# Nanobody variants against a Collinsella DUF4065 protein

The target is a DUF4065 domain-containing protein from Collinsella.

Target sequence: MNALSVANYIVNNWSDTIEITNLKLNKLVYYSYVESLRKLGRPLFDDAIEAWQYGPVEPAVYQAFSSYGRNRIQVTNGPEKLDAASKQIVHSVMEKLGNLSAFDLVTLSHKPGGAWASVYSPEKDNTITPKAILASADGIDDGKLVTIGQAVQSTIASMPNALRLLENS

Starting nanobody, numbered sequentially along the chain: EVQLLESGGGEVQPGGSLRLSCAASGFTFSSYLMSWYRQAPGKQREWVSHIHGDGRTGYAESVKGRFTISRDNAKNTLYLQMSSLRAEDTAVYYCARIPKNSIGGINVWGQGTLVTVKP

Modelled complex:
Amino acid sequence: MNALSVANYIVNNWSDTIEITNLKLNKLVYYSYVESLRKLGRPLFDDAIEAWQYGPVEPAVYQAFSSYGRNRIQVTNGPEKLDAASKQIVHSVMEKLGNLSAFDLVTLSHKPGGAWASVYSPEKDNTITPKAILASADGIDDGKLVTIGQAVQSTIASMPNALRLLENS
Amino acid sequence: EVQLLESGGGEVQPGGSLRLSCAASGFTFSSYLMSWYRQAPGKQREWVSHIHGDGRTGYAESVKGRFTISRDNAKNTLYLQMSSLRAEDTAVYYCARIPKNSIGGINVWGQGTLVTVKP
């Protein structure tokens, strides 16, 4: 099972009901990986996650969906096989984080004390290791930010412009 | 101006090998994540492999163990060594520069080079 299988599973099960962009997808893959480490005690996949400017990214996932640019991802024909425990992890992540905007997820991933913040360098794409994640505050129980995100979601018409500013910075 | 120019495509028998090159100019080559993509007739362009400026690599599952990406930062050149080629590897292969910002920016693409694996 690889990171792309997790990404394809997310797209194929939620893209009809949730706007999923490449930016958002990578954060959801990251938090699925985090949740697997915390709840199952194992990596969700062996592919490396890296600290990029706008948060954690799995480079193969990012590049597989690059043809969408900033647009909503449609269904995919790629492999999406996950075992039952991994599916449960992804569903838990989607229940807690799936309705947050891409901007909210970027903000969450940049929080002080998080794994991204501990390894990010603007000149290197450093790996976010399992050790860094487990030593960090990262987790899907950061749902307290959901209340702020829900208030922001009531003005969703303004979020496309903010996302474009992020893309241009 | 940023330019990527692929070469080294051609016809090869199944099980054969080819080496693709991509000459890069107009940017600081060593600071960018570089990638190979391919597009078979009637299919979407798909990611094949990438390499960071520091040499860390990644591969699509369909090519792991058969393809090797490399770069020469002194020559501003990206390479793809392809071996054990199969009919399904037939495609136009594209060199790409991946945006640094990671938010769905626009790749810079080369013109492509055709690889044909004959039956």

All structures and binding effects here are computed, not measured.

## The CDRs around target E50, W52 and Y54

The first trial swaps R to K at position 56 and I to V at position 103 of the binder. In predicted binding, this variant falls far short of the starting design, which serves as the template. There, R56 forms a salt bridge with target E50 and a hydrogen bond to the D125 backbone, while I103 rests against target L23 and Y54. The variant cannot be placed reliably, although both swaps are conservative.

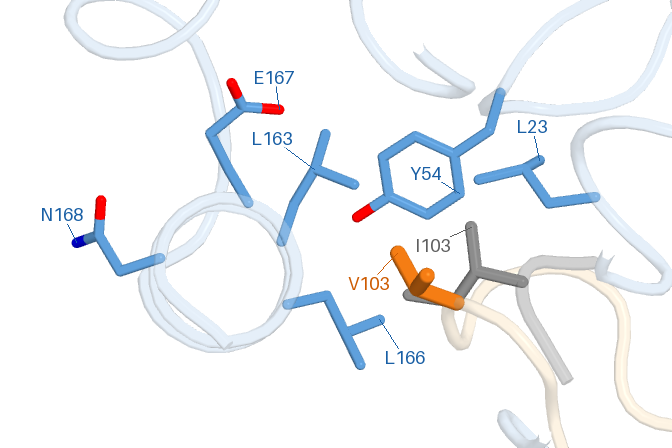
I to V at position 103, with the old side chain gray, the new one orange and target residues, including L23 and Y54, blue. Throughout, dashed lines are the polar contacts of just the one model drawn; the text counts only contacts that most of the models share.

Carrying L to I at position 33 and S to V at position 102, the binder is expected to attach much less firmly. Both original residues touch target W52, and S102 hydrogen-bonds to the target's Y54 backbone. Beta-branched replacements may fit poorly here, but no dependable structure shows this.

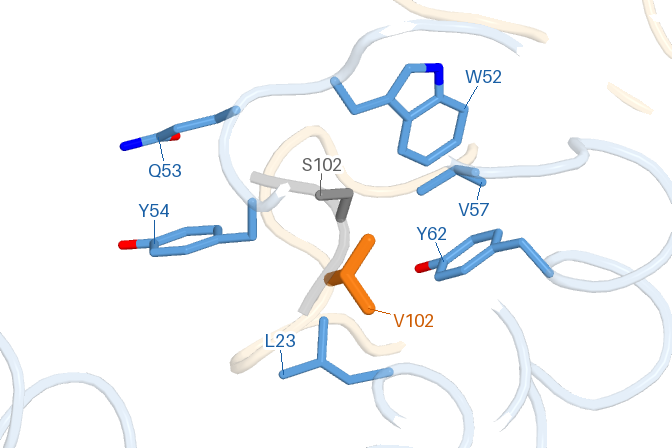
S to V at position 102, near target W52 and Y54.

Pairing L to I at position 33 with G to V at position 105 likely disfavors complex formation severely. Binder L33 lies against target W52, whereas G105 only grazes target Y62. The new arrangement is uncertain, so either swap could be responsible.

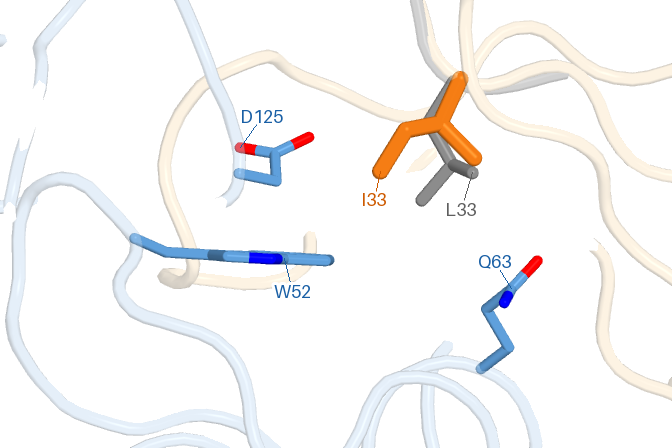
L to I at position 33, overlaid on the template's pose beside target W52, Q63 and D125.

With H to Q at position 52 and G to V at position 104, the modelled interaction is reinforced, and this variant becomes the template. Binder Q52 keeps the histidine's hydrogen bond to target E50 but loses D125, and V104 makes no lasting contact. The binder shifts, gaining a backbone hydrogen bond from P99 to target Y62 while W47 and H50 lose their bonds to target Q63. These mixed changes do not clearly explain the gain.

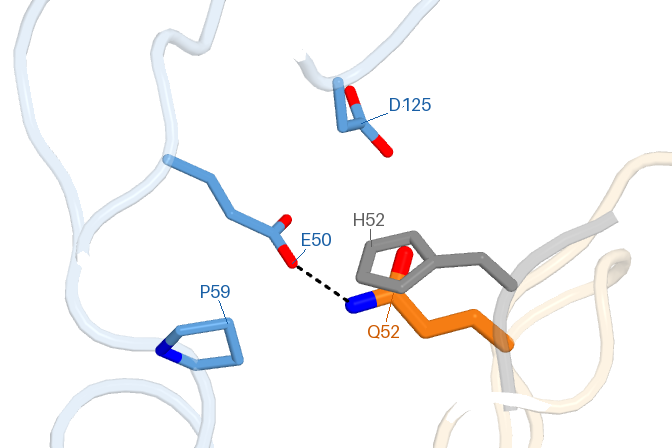
H to Q at position 52, with target E50, P59 and D125.

Predicted binding after Q to H at position 52 and P to D at position 99 is stronger, and both swaps enter the template. The restored histidine hydrogen-bonds to both target E50 and D125, and binder W47 and H50 regain their bonds to target Q63. D99 keeps the backbone bond to target Y62. Histidine's two ring nitrogens plausibly suit the acidic pair, though aspartate may also contribute.

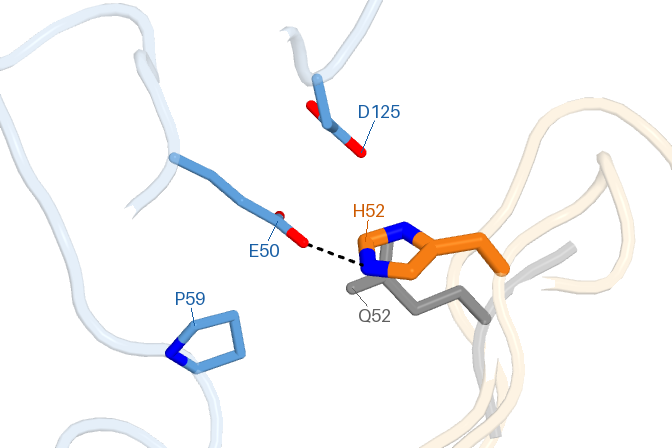
Q to H at position 52, with target E50, P59 and D125.

## CDR1 and CDR3 around target Y62 and Q63

The variant with S to R at position 35 and D to R at position 99 greatly underperforms the template in computed binding. Binder S35 hydrogen-bonds to target Q63, and the D99 backbone to target Y62. Arginine may be too long for the space by Q63, but the variant has no trustworthy placement to confirm it.

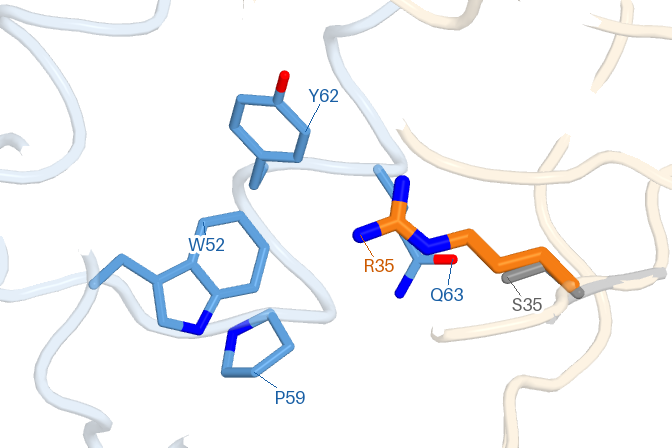
S to R at position 35, overlaid on the template's pose near target Y62 and Q63.

Carrying S to I at position 102 and V to R at position 104, the binder is predicted to attach more firmly, and it becomes the template. Where serine touches only target Y62, isoleucine reaches L23, Y54 and Y62. Binder R56 also gains a hydrogen bond to the target's K124 backbone. R104 finds no steady partner, so better filling of the hydrophobic patch is a plausible cause, although the swaps are not tested apart.

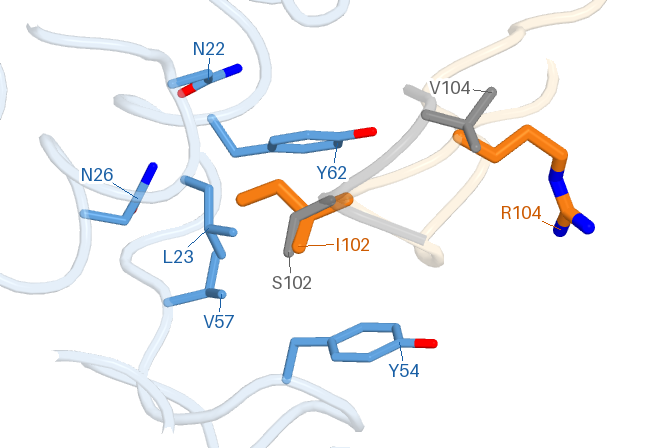
S to I at position 102 and V to R at position 104, with target L23, Y54 and Y62.

Swapping L to W at position 33 and D to Y at position 99 likely disfavors complex formation strongly. The template's L33 already meets target W52, and D99 bonds to target Y62 through its backbone. Two large rings may crowd this area, though no convincing complex emerges.

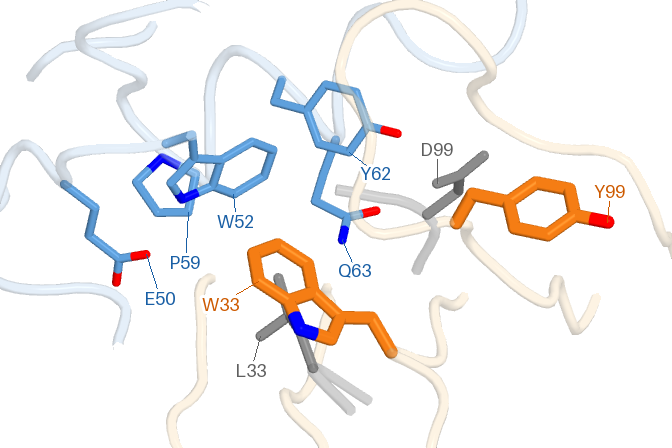
L to W at position 33 and D to Y at position 99, near target W52, Y62 and Q63.

With I to L at position 98 and I to G at position 102, the predicted interaction is badly undermined. L98 retains packing against target Y62 and Q63 and adds W52, but G102 gives up nearly all of isoleucine's hydrophobic contact. Binder L33 also loses target W52, and H52 and R56 lose hydrogen bonds to target D125 and K124, respectively. The emptied patch probably explains part of the drop.

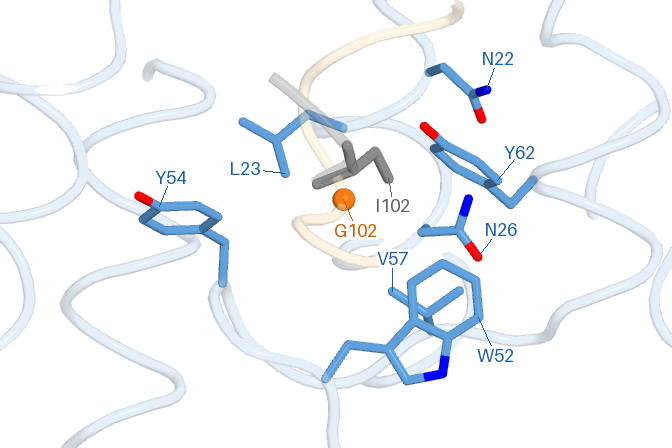
I to G at position 102, with target L23, Y54 and Y62.

## The acidic loops and the neighboring helix

Computed binding after R to K at position 56 and K to V at position 100 is much weaker. K56 preserves the salt bridge to target E50 and the bond to the D125 backbone, but misses K124. V100 still touches target W52 but cannot replace lysine's salt bridge to D125. Binder Y37 also loses its hydrogen bond to target S66. Packing alone seems a poor substitute for these polar links.

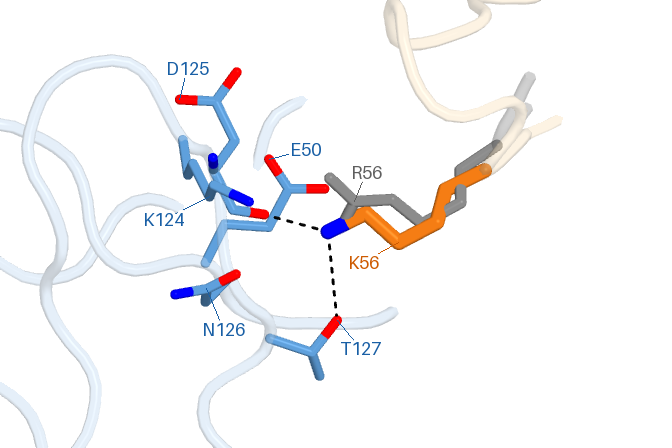
R to K at position 56, with target E50, K124 and D125.

The variant with I to W at position 98 and G to Y at position 105 trails the template by a wide margin in predicted binding. I98 sits against target Y62 and Q63, and G105 skims that same tyrosine. There may be too little room for aromatic rings, but the variant's position is unresolved.

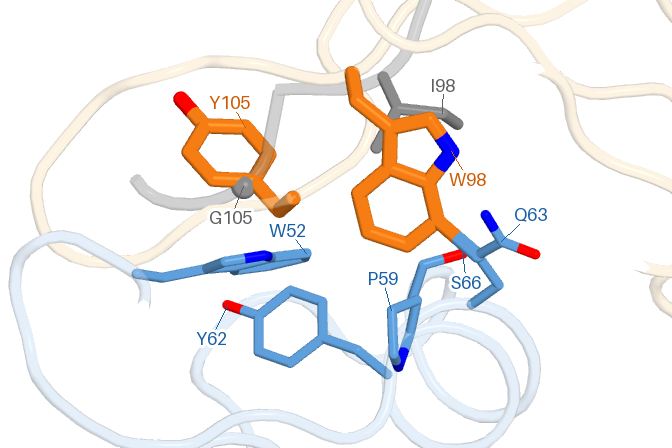
I to W at position 98 and G to Y at position 105, near target Y62, Q63 and S66.

Carrying L to I at position 33 and N to S at position 107, the binder is expected to hold far less firmly. I33 only brushes target W52, and S107 loses asparagine's faint contact with target S66. New packing by binder I102 on target N26 and I106 on target S66 does not compensate. Every variant with I33 fares poorly, suggesting that leucine's shape matters, although a second swap is always present.

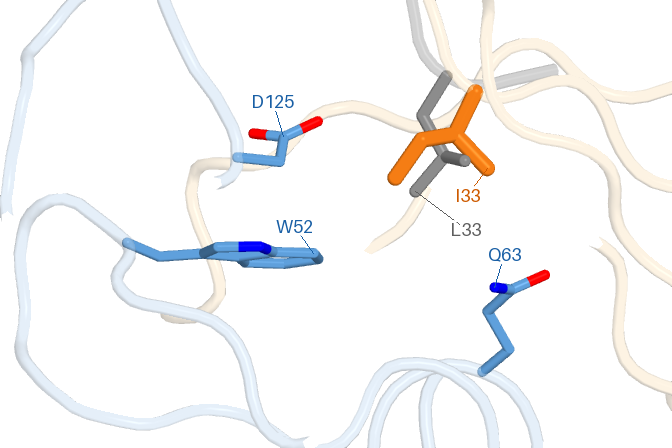
L to I at position 33, with target W52, Q63 and D125.

## CDR3 and the patch around target L23 and Y54

Swapping S to T at position 35 and I to F at position 103 likely leaves complex formation about unaffected, and the template stays. T35 keeps the hydrogen bond to target Q63 and adds packing there, while F103 extends from target Y54 to L23 and R70. Losses may offset this: binder W47 no longer hydrogen-bonds to target Q63, I98 leaves that residue, and I102 leaves target Y54.

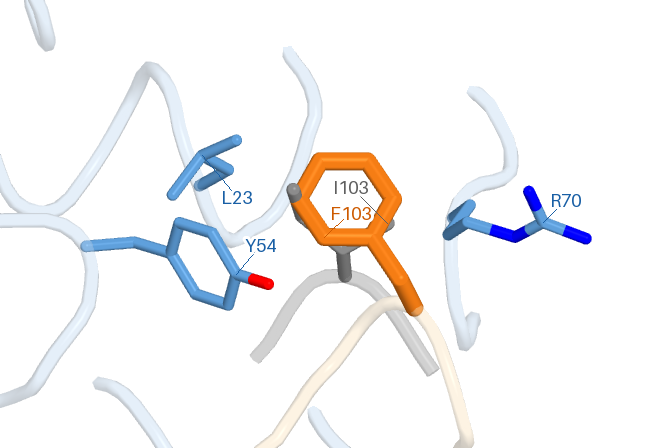
I to F at position 103, with target L23, Y54 and R70.

With K to V at position 100 and G to L at position 105, the modelled interaction is sharply undermined. Valine removes the charge that pairs with target D125, and leucine adds bulk where glycine lies close to target Y62. Either could hurt, and the new contacts cannot be assigned with confidence.

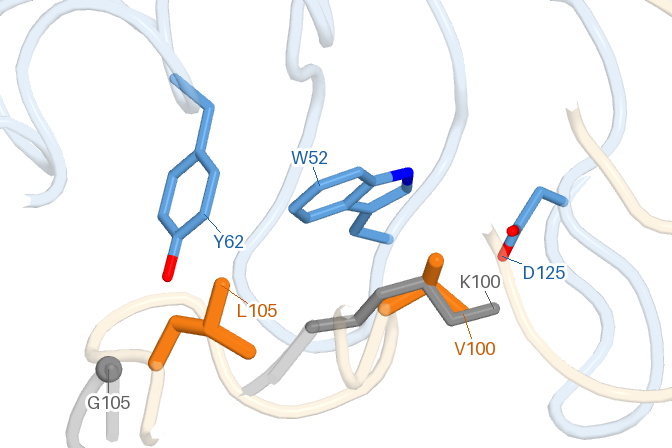
K to V at position 100 and G to L at position 105, with target W52, Y62 and D125.

Predicted binding after R to T at position 56 and I to L at position 103 is far weaker. The short, neutral T56 loses arginine's links to target E50, K124 and D125. L103 still meets target Y54 and adds L166, so position 56 is the likelier cause.

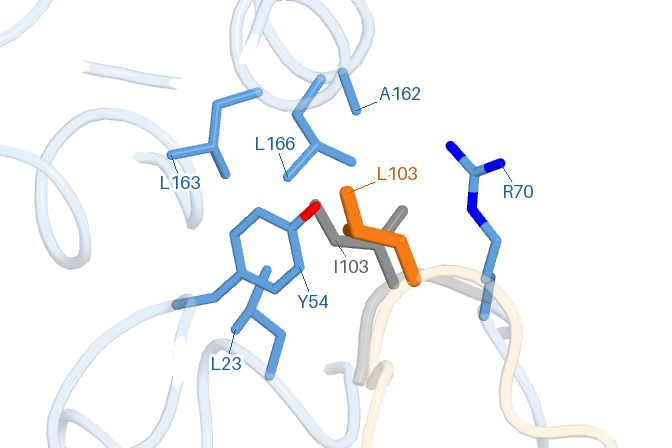
I to L at position 103, near target L23, Y54 and L166.

The variant with Y to S at position 32 and I to G at position 102 underperforms the template in computed binding. Neither residue at position 32 steadily touches the target, while G102 scarcely reaches target L23, Y54 and Y62. Lost hydrophobic packing again fits the result, perhaps softened by a new backbone hydrogen bond from binder N101 to target Y62.

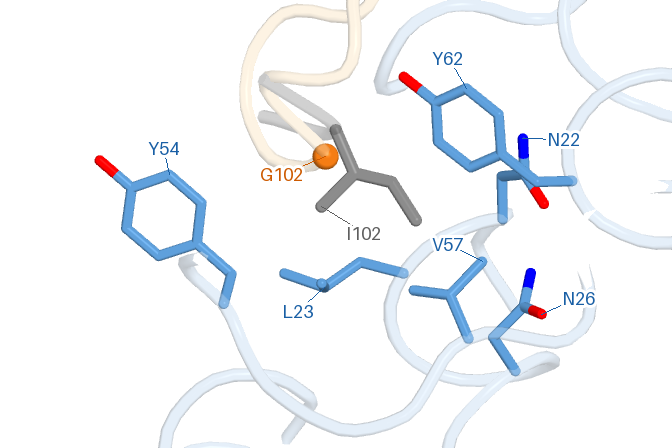
I to G at position 102, near target L23, Y54 and Y62.

Carrying H to L at position 52 and I to Y at position 102, the binder is predicted to attach much less firmly. Leucine cannot reproduce histidine's hydrogen bonds to target E50 and D125, and tyrosine may overfill the patch that isoleucine occupies. Without a reliable complex, both explanations remain tentative.

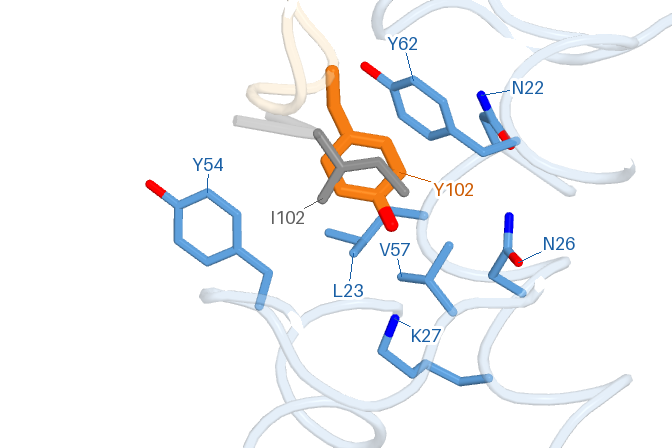
I to Y at position 102, with target L23, Y54 and Y62.

## The whole interface

The best design is the template from the seventh trial, with far better predicted binding than the start. It carries P to D at position 99, S to I at position 102 and G to R at position 104.

Final sequence: EVQLLESGGGEVQPGGSLRLSCAASGFTFSSYLMSWYRQAPGKQREWVSHIHGDGRTGYAESVKGRFTISRDNAKNTLYLQMSSLRAEDTAVYYCARIDKNIIRGINVWGQGTLVTVKP

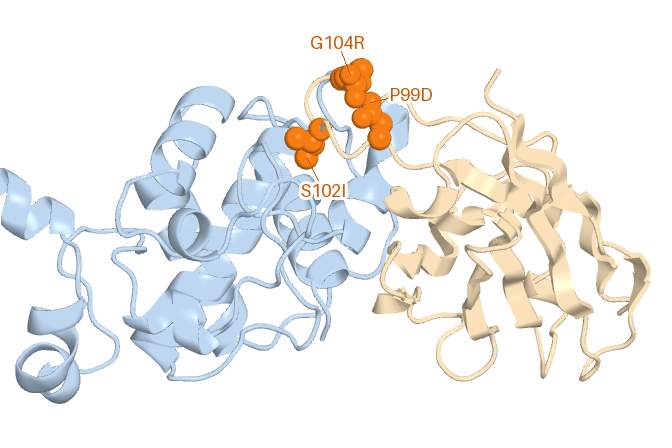
The final complex, with the target pale blue, the binder pale orange and side chains that differ from the start as orange spheres.

Because the swaps come in pairs, preferences at single positions are inferences. At the target's acidic E50 and D125, the predictions favor hydrogen-bond donors and positive charge, supplied by binder H52, R56 and K100. Around target Q63, they favor a small hydroxyl side chain at binder position 35, alongside Y37, W47, H50 and I98.

On the hydrophobic surfaces, they favor leucine at binder position 33 against target W52, and isoleucine at 102 against target L23, Y54 and Y62. Position 103 accepts isoleucine or phenylalanine against target Y54. Binder position 99 bonds through its backbone, and 104 has no steady contact.

The predictions argue against removing the positive charges at binder positions 56 and 100, shrinking 102 to glycine, or adding much bulk at 33, 35, 98 or 105. Even conservative swaps deserve caution, since isoleucine at 33 and lysine at 56 appear only in variants with much weaker predicted binding.